The target was a lipoyl-binding domain-containing protein from Sphingomonadaceae, and the binder was an antibody Fv, numbered here sequentially along each chain.

Target sequence: MSSTEIRVPDGIADEETEIVVANWLVDEGDHVDADDVVCELMVTKVTFEVPAPASGVLQQRASVEDIVAVGDLLGVIVAE

Starting antibody: VH: EVQLVESGGGLVKPGGSLKLSCTASGFTFDDDFMSWVRQTPEKRLEWVAFIFGRGNKAYYPDTVKGRFTISRDNAENTLYLQMSSLKSEDTAIYYCARDESSHFDYWGLGTTLTVSS VL: DIQMTQSPSSLSASLGGRVTITCKASQDITNQLAWYQHKPGKGPRLLIHYTSRLQPGIPSRFSGSGSGRDYSFSISNLEPEDVATYYCLQNYDDYSFGAGTKLELK

The site combined hydrophobic strand residues, V20 and M42, with charged loop residues, including E18, K45 and E65. At the start, heavy-chain CDR-H2 covered much of this surface, while heavy-chain S102 and light-chain Y95 hydrogen-bonded to target K45. All structures and binding changes described here were computed, and none was confirmed by measurement. Each variant was made from, and compared with, the best design so far, called the template.

Heavy-chain F50W/K57N was predicted to bind less well than the starting template. In CDR-H2, F50 had rested against target M42 and K45, and K57 had formed a salt bridge with target E18. The variant could not be placed reliably on the target, so its contacts were unknown. Crowding by the larger tryptophan or loss of the lysine's charge may have contributed, but the two could not be separated.

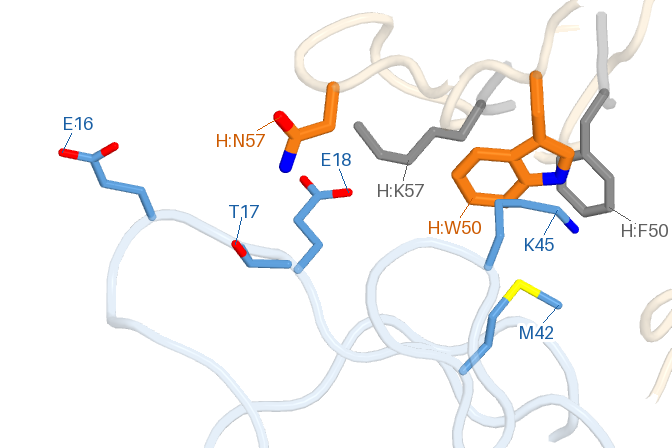
Heavy-chain F50W/K57N near target E16, T17, E18, M42 and K45, with old side chains in gray, new ones in orange and target residues in blue. Dashes in these pictures mark polar contacts in a single prediction; a bond that most other predictions lack is treated as absent in the text.

Heavy-chain F52Y/R54A was expected to lower affinity for the target. F52 had lain against target V20, M42 and E65, while R54 had formed salt bridges with target E65 and D66 and hydrogen bonds to the nearby backbone. Again, no dependable model of the complex emerged. Tyrosine may have brought a hydroxyl into a partly nonpolar spot, and alanine left little side chain to cover the target loop. The template was retained.

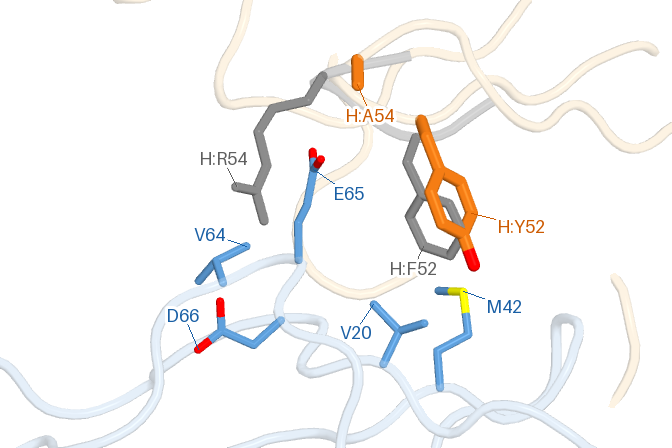
Heavy-chain F52Y/R54A with target V20, M42, V64, E65 and D66.

Relative to the template, heavy-chain N56L seemed to favor complex formation in the prediction. The asparagine had only grazed target E65. Leucine settled against that residue, and the backbones of both heavy-chain L56 and G55 now hydrogen-bonded to it, although heavy-chain F50 lost contact with target M42. A glutamate has nonpolar carbons beneath its charged tip, so leucine plausibly covered the stem while the loop backbone satisfied the carboxylate. This variant became the template.

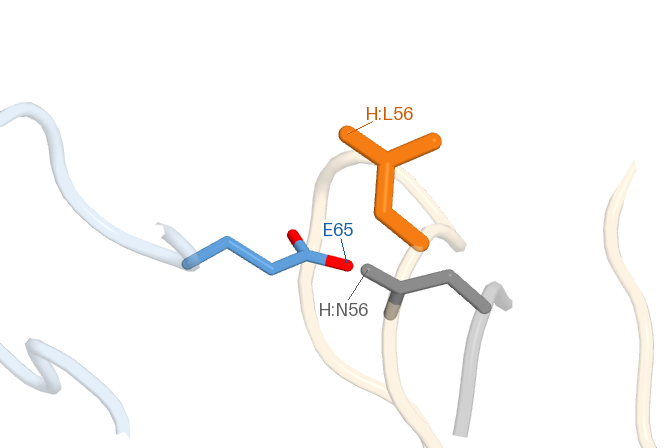
Heavy-chain N56L beside target E65.

On the next prediction, heavy-chain D30S made binding essentially no different. Neither residue at this CDR-H1 position kept a steady contact with the target, which probably explained why removing the negative charge mattered so little. Heavy-chain F50 regained its contact with target M42 without a discernible benefit, and the mutation was not kept.

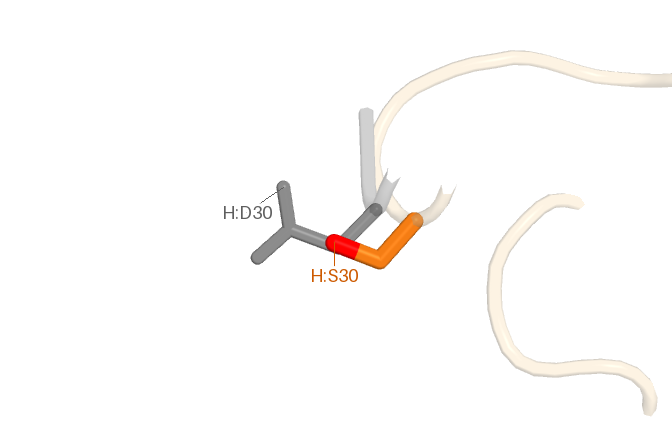
Heavy-chain D30S, with no target residue close enough to be drawn.

With the template as the baseline, heavy-chain F52L/G53I/R54L/K57F raised predicted affinity by a large margin. L52 kept contact with target A22 and E65 but gave up the phenylalanine's reach to V20 and M42. Where glycine had hardly met the target, I53 lay against N23 and hydrogen-bonded to E65 through its backbone. L54 surrendered the arginine's salt bridge with target D66 but covered V64 and E65. F57 likewise gave up the salt bridge with target E18, kept contact with V20 and E65, and added I67.

Elsewhere, heavy-chain F33 picked up target A22 and heavy-chain F50 picked up M42. Heavy-chain Y59 and S102 lost hydrogen bonds to target T44 and K45, respectively, and light-chain D93 drew away from target V46. The likely lesson was that burying nonpolar surface around target E65, while holding it with backbone hydrogen bonds, was worth more than salt bridges that must compete with water. No single mutation could take the credit, and all four entered the template.

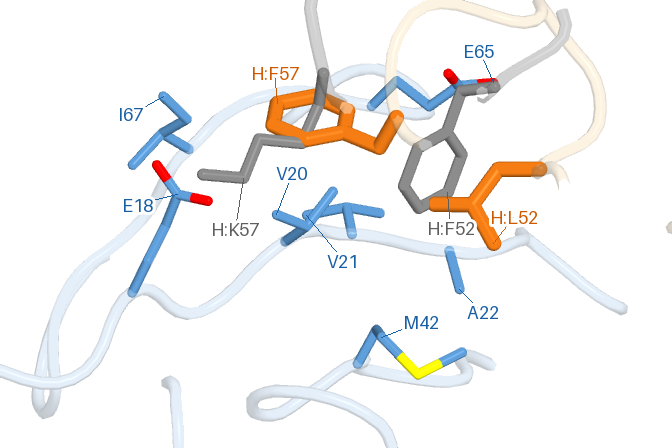
Heavy-chain F52L and K57F with target E18, V20, V21, A22, M42, E65 and I67.

As for light-chain D94R, this variant was modelled to bind about as tightly as the template. The CDR-L3 aspartate had formed a salt bridge with target K45, whereas arginine only brushed that lysine. Heavy-chain Y59 also lost contact with target K45, and heavy-chain F33 gained one with N23. Tolerance of a full charge reversal suggested that this salt bridge contributed little. The template stayed as it was.

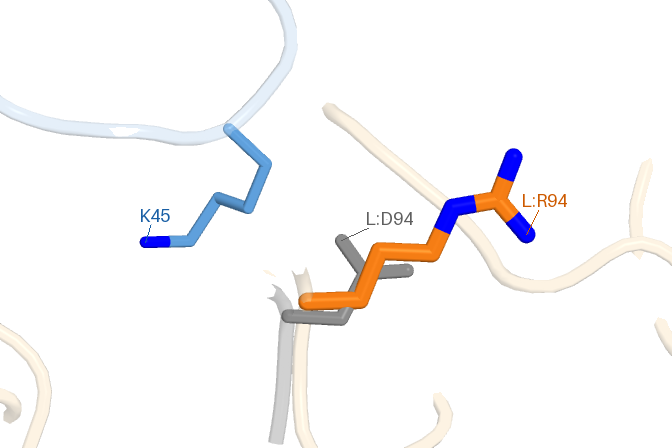
Light-chain D94R beside target K45.

The prediction for heavy-chain F57R was a decline from the template. Arginine preserved the backbone hydrogen bond to target E65, added one to that residue's own backbone and still touched I67, but it lost the ring's contact with V20. Small gains by heavy-chain F33, L52 and I53 did not compensate. A flexible, charged side chain was probably a poorer cover for this hydrophobic patch, and F57 was retained.

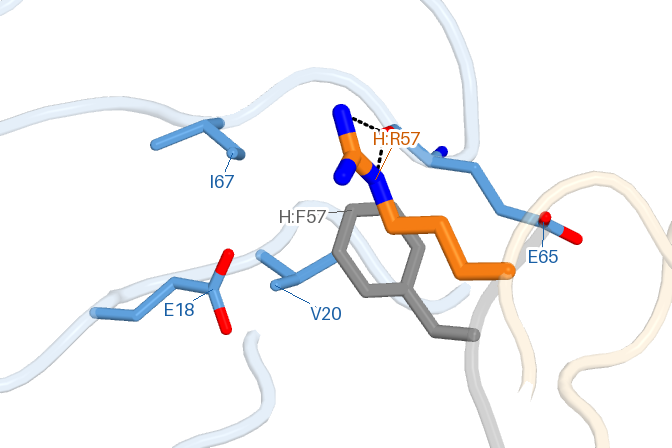
Heavy-chain F57R with target E18, V20, E65 and I67.

Heavy-chain F57Y/Y59L was expected to weaken binding. Y57 hydrogen-bonded to target E18 and touched V20 and M42, but no longer lay against E65 or I67, although its backbone bond to E65 survived. Y59 had spanned target M42, T44 and K45, while the smaller leucine reached only K45. Heavy-chain L52 and I53 gained contacts with target M42 and V64, respectively. Either mutation could have been responsible for the decline, and neither was kept.

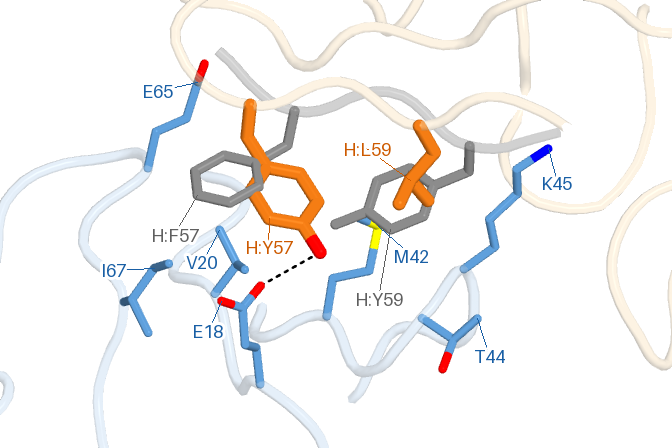
Heavy-chain F57Y/Y59L with target E18, V20, M42, T44, K45, E65 and I67.

Taken alone, heavy-chain F57Y seemed to disfavor the modelled complex relative to the template. Tyrosine made the same contacts as phenylalanine, with target V20, E65 and I67, so the contacts did not explain the result. One possibility was that its hydroxyl, with no target partner in this model, paid a price for shedding water. The template kept F57.

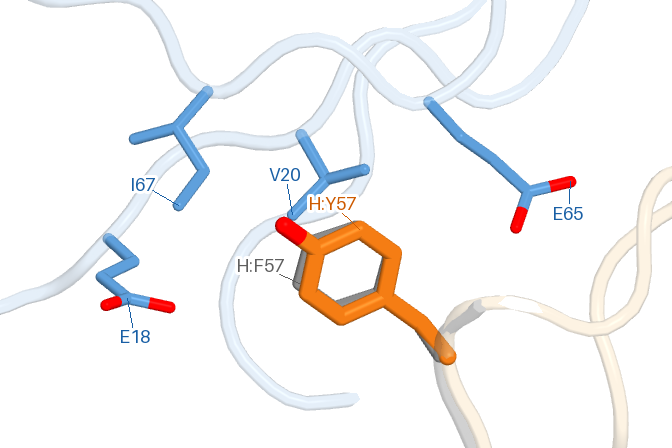
Heavy-chain F57Y with target E18, V20, E65 and I67.

By the prediction, heavy-chain I53P made binding much weaker. Isoleucine had rested on target N23 and offered a backbone hydrogen bond to E65. Proline lost both interactions and only skimmed target A22 and E65, while heavy-chain F33 gained contact with M42. Proline has no backbone NH to donate and restricts the shape of a loop, so it probably disrupted the way CDR-H2 held the glutamate. The mutation was dropped.

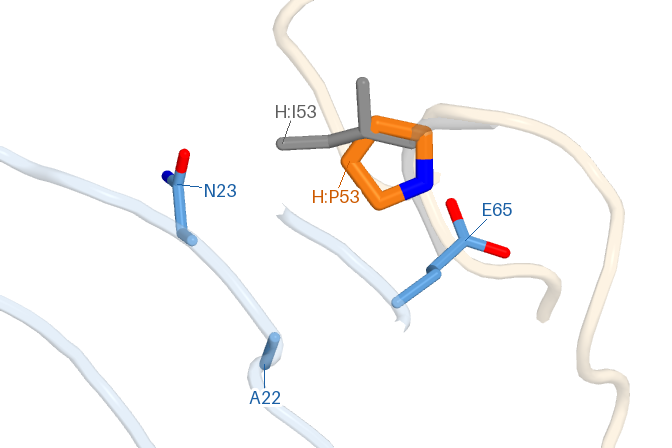
Heavy-chain I53P with target A22, N23 and E65.

Measured against the template in the calculation, light-chain D93M kept affinity near baseline. Aspartate and methionine both made only marginal contact with target V46, and a new contact between heavy-chain F33 and target N23 had no evident effect. A hydrophobic side chain apparently offered little at this CDR-L3 position, where it found almost nothing to bury. D93 stayed.

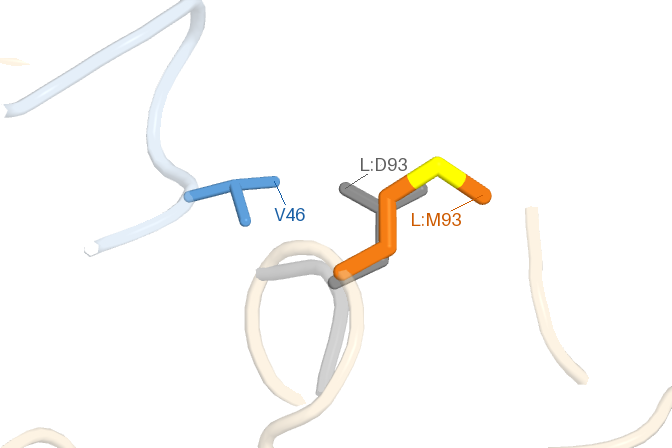
Light-chain D93M near target V46.

Turning to heavy-chain F33Y, the variant was predicted to bind the target more tightly. The CDR-H1 ring kept its contact with target A22, and the added hydroxyl formed a hydrogen bond with target E40. This was the same chemical change as heavy-chain F57Y, but here the hydroxyl found an acceptor without costing the ring its existing contact, which likely explained the gain. Y33 joined the template.

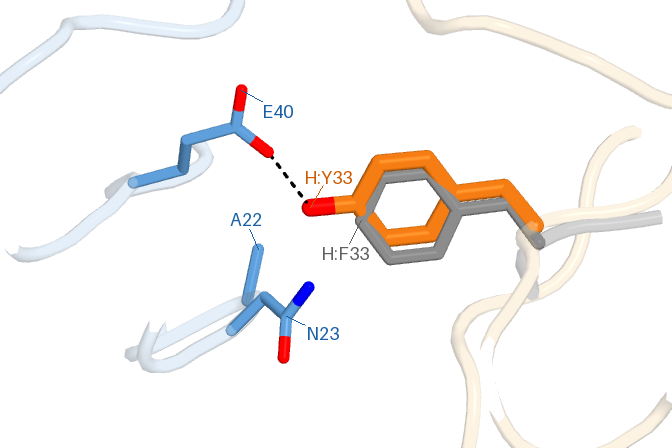
Heavy-chain F33Y with target A22, N23 and E40.

For heavy-chain F50L/L54S/L56N/Y59G, the computed outcome was a steep decline from the template. F50 and Y59 had together covered target M42, T44 and K45, while L54 and L56 had flanked target E65. The variant had no trustworthy bound position. Removing both rings and making both leucines polar presumably stripped nonpolar cover from both parts of the site. L56N also undid an earlier gain, but the individual costs were unknown, and the template was unchanged.

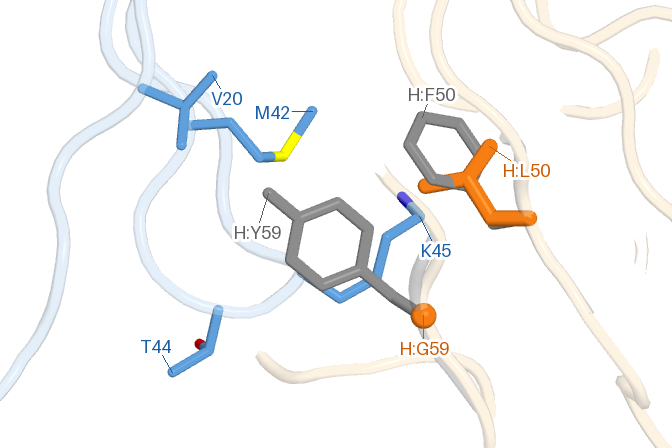
Heavy-chain F50L and Y59G, laid onto the template's pose, with target V20, M42, T44 and K45.

Heavy-chain F57M was expected to reduce affinity. Methionine kept contact with target V20 and E65, along with the backbone hydrogen bond, but lost I67. Heavy-chain I53 gained contact with target V64. Hydrophobicity alone thus appeared insufficient at this position, where a broad, rigid ring may have fitted better than a slender chain. F57 remained.

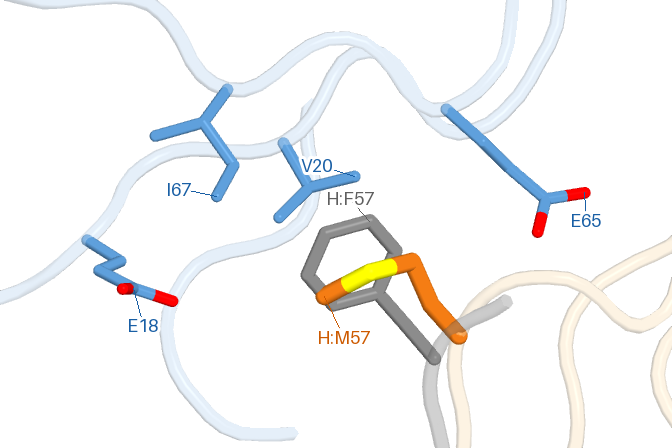
Heavy-chain F57M with target E18, V20, E65 and I67.

Heavy-chain F57R, now tested in the template carrying Y33, again appeared to disfavor complex formation in the prediction. This time arginine preserved the contacts with target V20, E65 and I67 and added a hydrogen bond to the E65 backbone, while heavy-chain I53 reached target V64. Loss of the V20 contact therefore could not be the whole explanation for the earlier result. The cost of partly burying a charge, or a looser fit, was more consistent with both, and the mutation was again set aside.

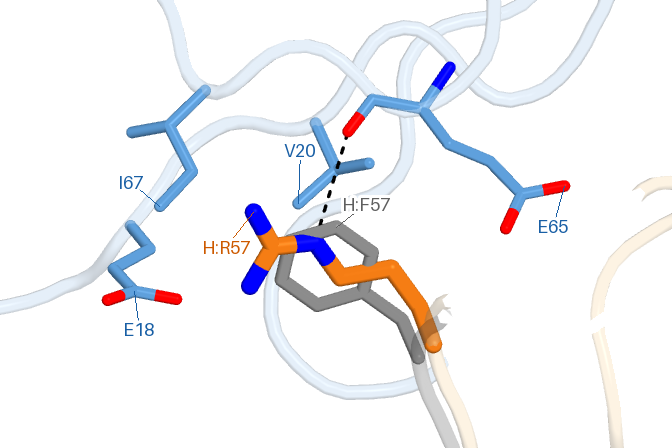
Heavy-chain F57R in the Y33 template, with target E18, V20, E65 and I67.

According to the prediction, heavy-chain F50V/L52Y/L54R/F57I made binding far weaker. The replaced residues had covered target M42 and K45 (by F50), A22 and E65 (by L52), V64 and E65 (by L54), and V20, E65 and I67 (by F57). No reliable complex was obtained. Two rings gave way to smaller branched side chains, and two leucines to larger, more polar ones, which plausibly spoiled the fit of CDR-H2. Blame could not be assigned to one mutation, and none was carried forward.

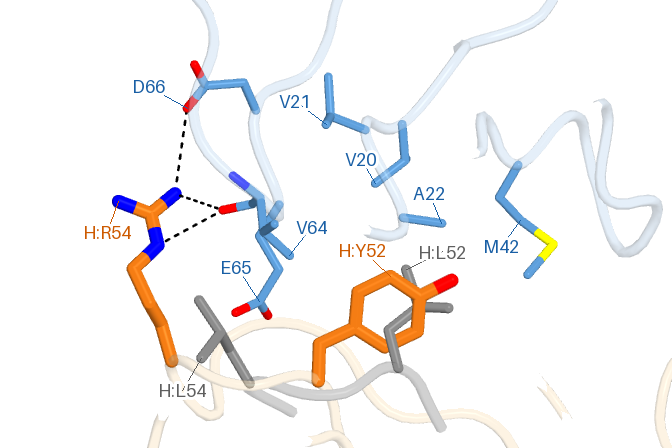
Heavy-chain L52Y and L54R with target V20, V21, A22, M42, V64, E65 and D66.

With the template as the baseline, heavy-chain S101G/light-chain Y95V raised predicted affinity. In CDR-H3, S101 had touched target T47, whereas glycine hydrogen-bonded through its backbone to target K45. In CDR-L3, valine lost the tyrosine's hydrogen bond to target K45 but stayed against it. Heavy-chain Y33 gained contact with target M42, and heavy-chain L52 with V20 and M42. The smaller side chains may have let the antibody seat more closely, though their separate roles were not tested. Both were kept.

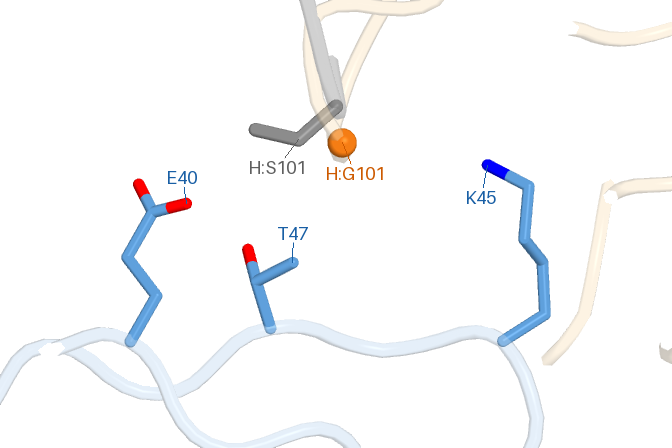
Heavy-chain S101G with target E40, K45 and T47.

This variant was the best design overall and was predicted to bind far better than the starting antibody, with a confidently modelled interface. It carried heavy-chain F33Y/F52L/G53I/R54L/N56L/K57F/S101G and light-chain Y95V.

Final antibody: VH: EVQLVESGGGLVKPGGSLKLSCTASGFTFDDDYMSWVRQTPEKRLEWVAFILILGLFAYYPDTVKGRFTISRDNAENTLYLQMSSLKSEDTAIYYCARDEGSHFDYWGLGTTLTVSS VL: DIQMTQSPSSLSASLGGRVTITCKASQDITNQLAWYQHKPGKGPRLLIHYTSRLQPGIPSRFSGSGSGRDYSFSISNLEPEDVATYYCLQNYDDVSFGAGTKLELK

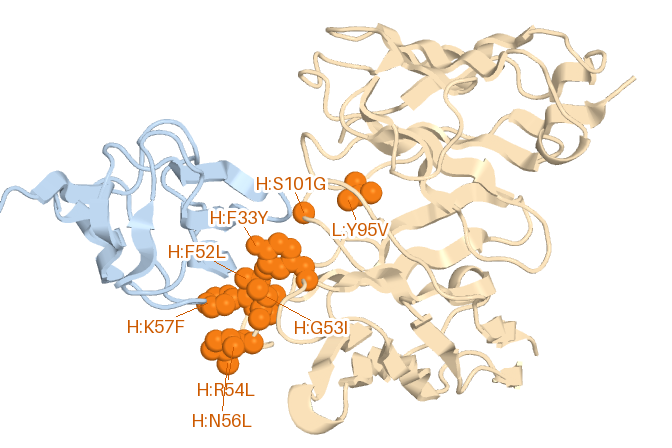
The whole final complex, with the target in pale blue, the binder in pale orange and side chains that differ from the start as orange spheres.

Above all, the predictions favored a CDR-H2 that held target E65 with backbone hydrogen bonds from heavy-chain positions 53 to 57 and surrounded it with nonpolar side chains. The best design had leucines at 52, 54 and 56, isoleucine at 53 and phenylalanine at 57, together covering target V20, A22, N23, M42, V64 and I67. Heavy-chain 33 favored a tyrosine that could reach target E40. Heavy-chain F50 and Y59 supplied rings over target M42, and every variant replacing either fared worse, though always alongside other mutations.

Target K45 was the other anchor in the model. It was enclosed by heavy-chain W47 and F50 and light-chain V95, with a salt bridge from heavy-chain D99 and hydrogen bonds from heavy-chain G101 and light-chain N91. Small residues at heavy-chain 101 and light-chain 95 were favored as a pair. The predictions argued against proline at heavy-chain 53, against arginine, tyrosine or methionine at heavy-chain 57, and against stripping CDR-H2 of its nonpolar bulk. Salt bridges to target E18 and D66 appeared dispensable, and the mutations tried at heavy-chain 30 and light-chain 93 and 94 offered no predicted advantage.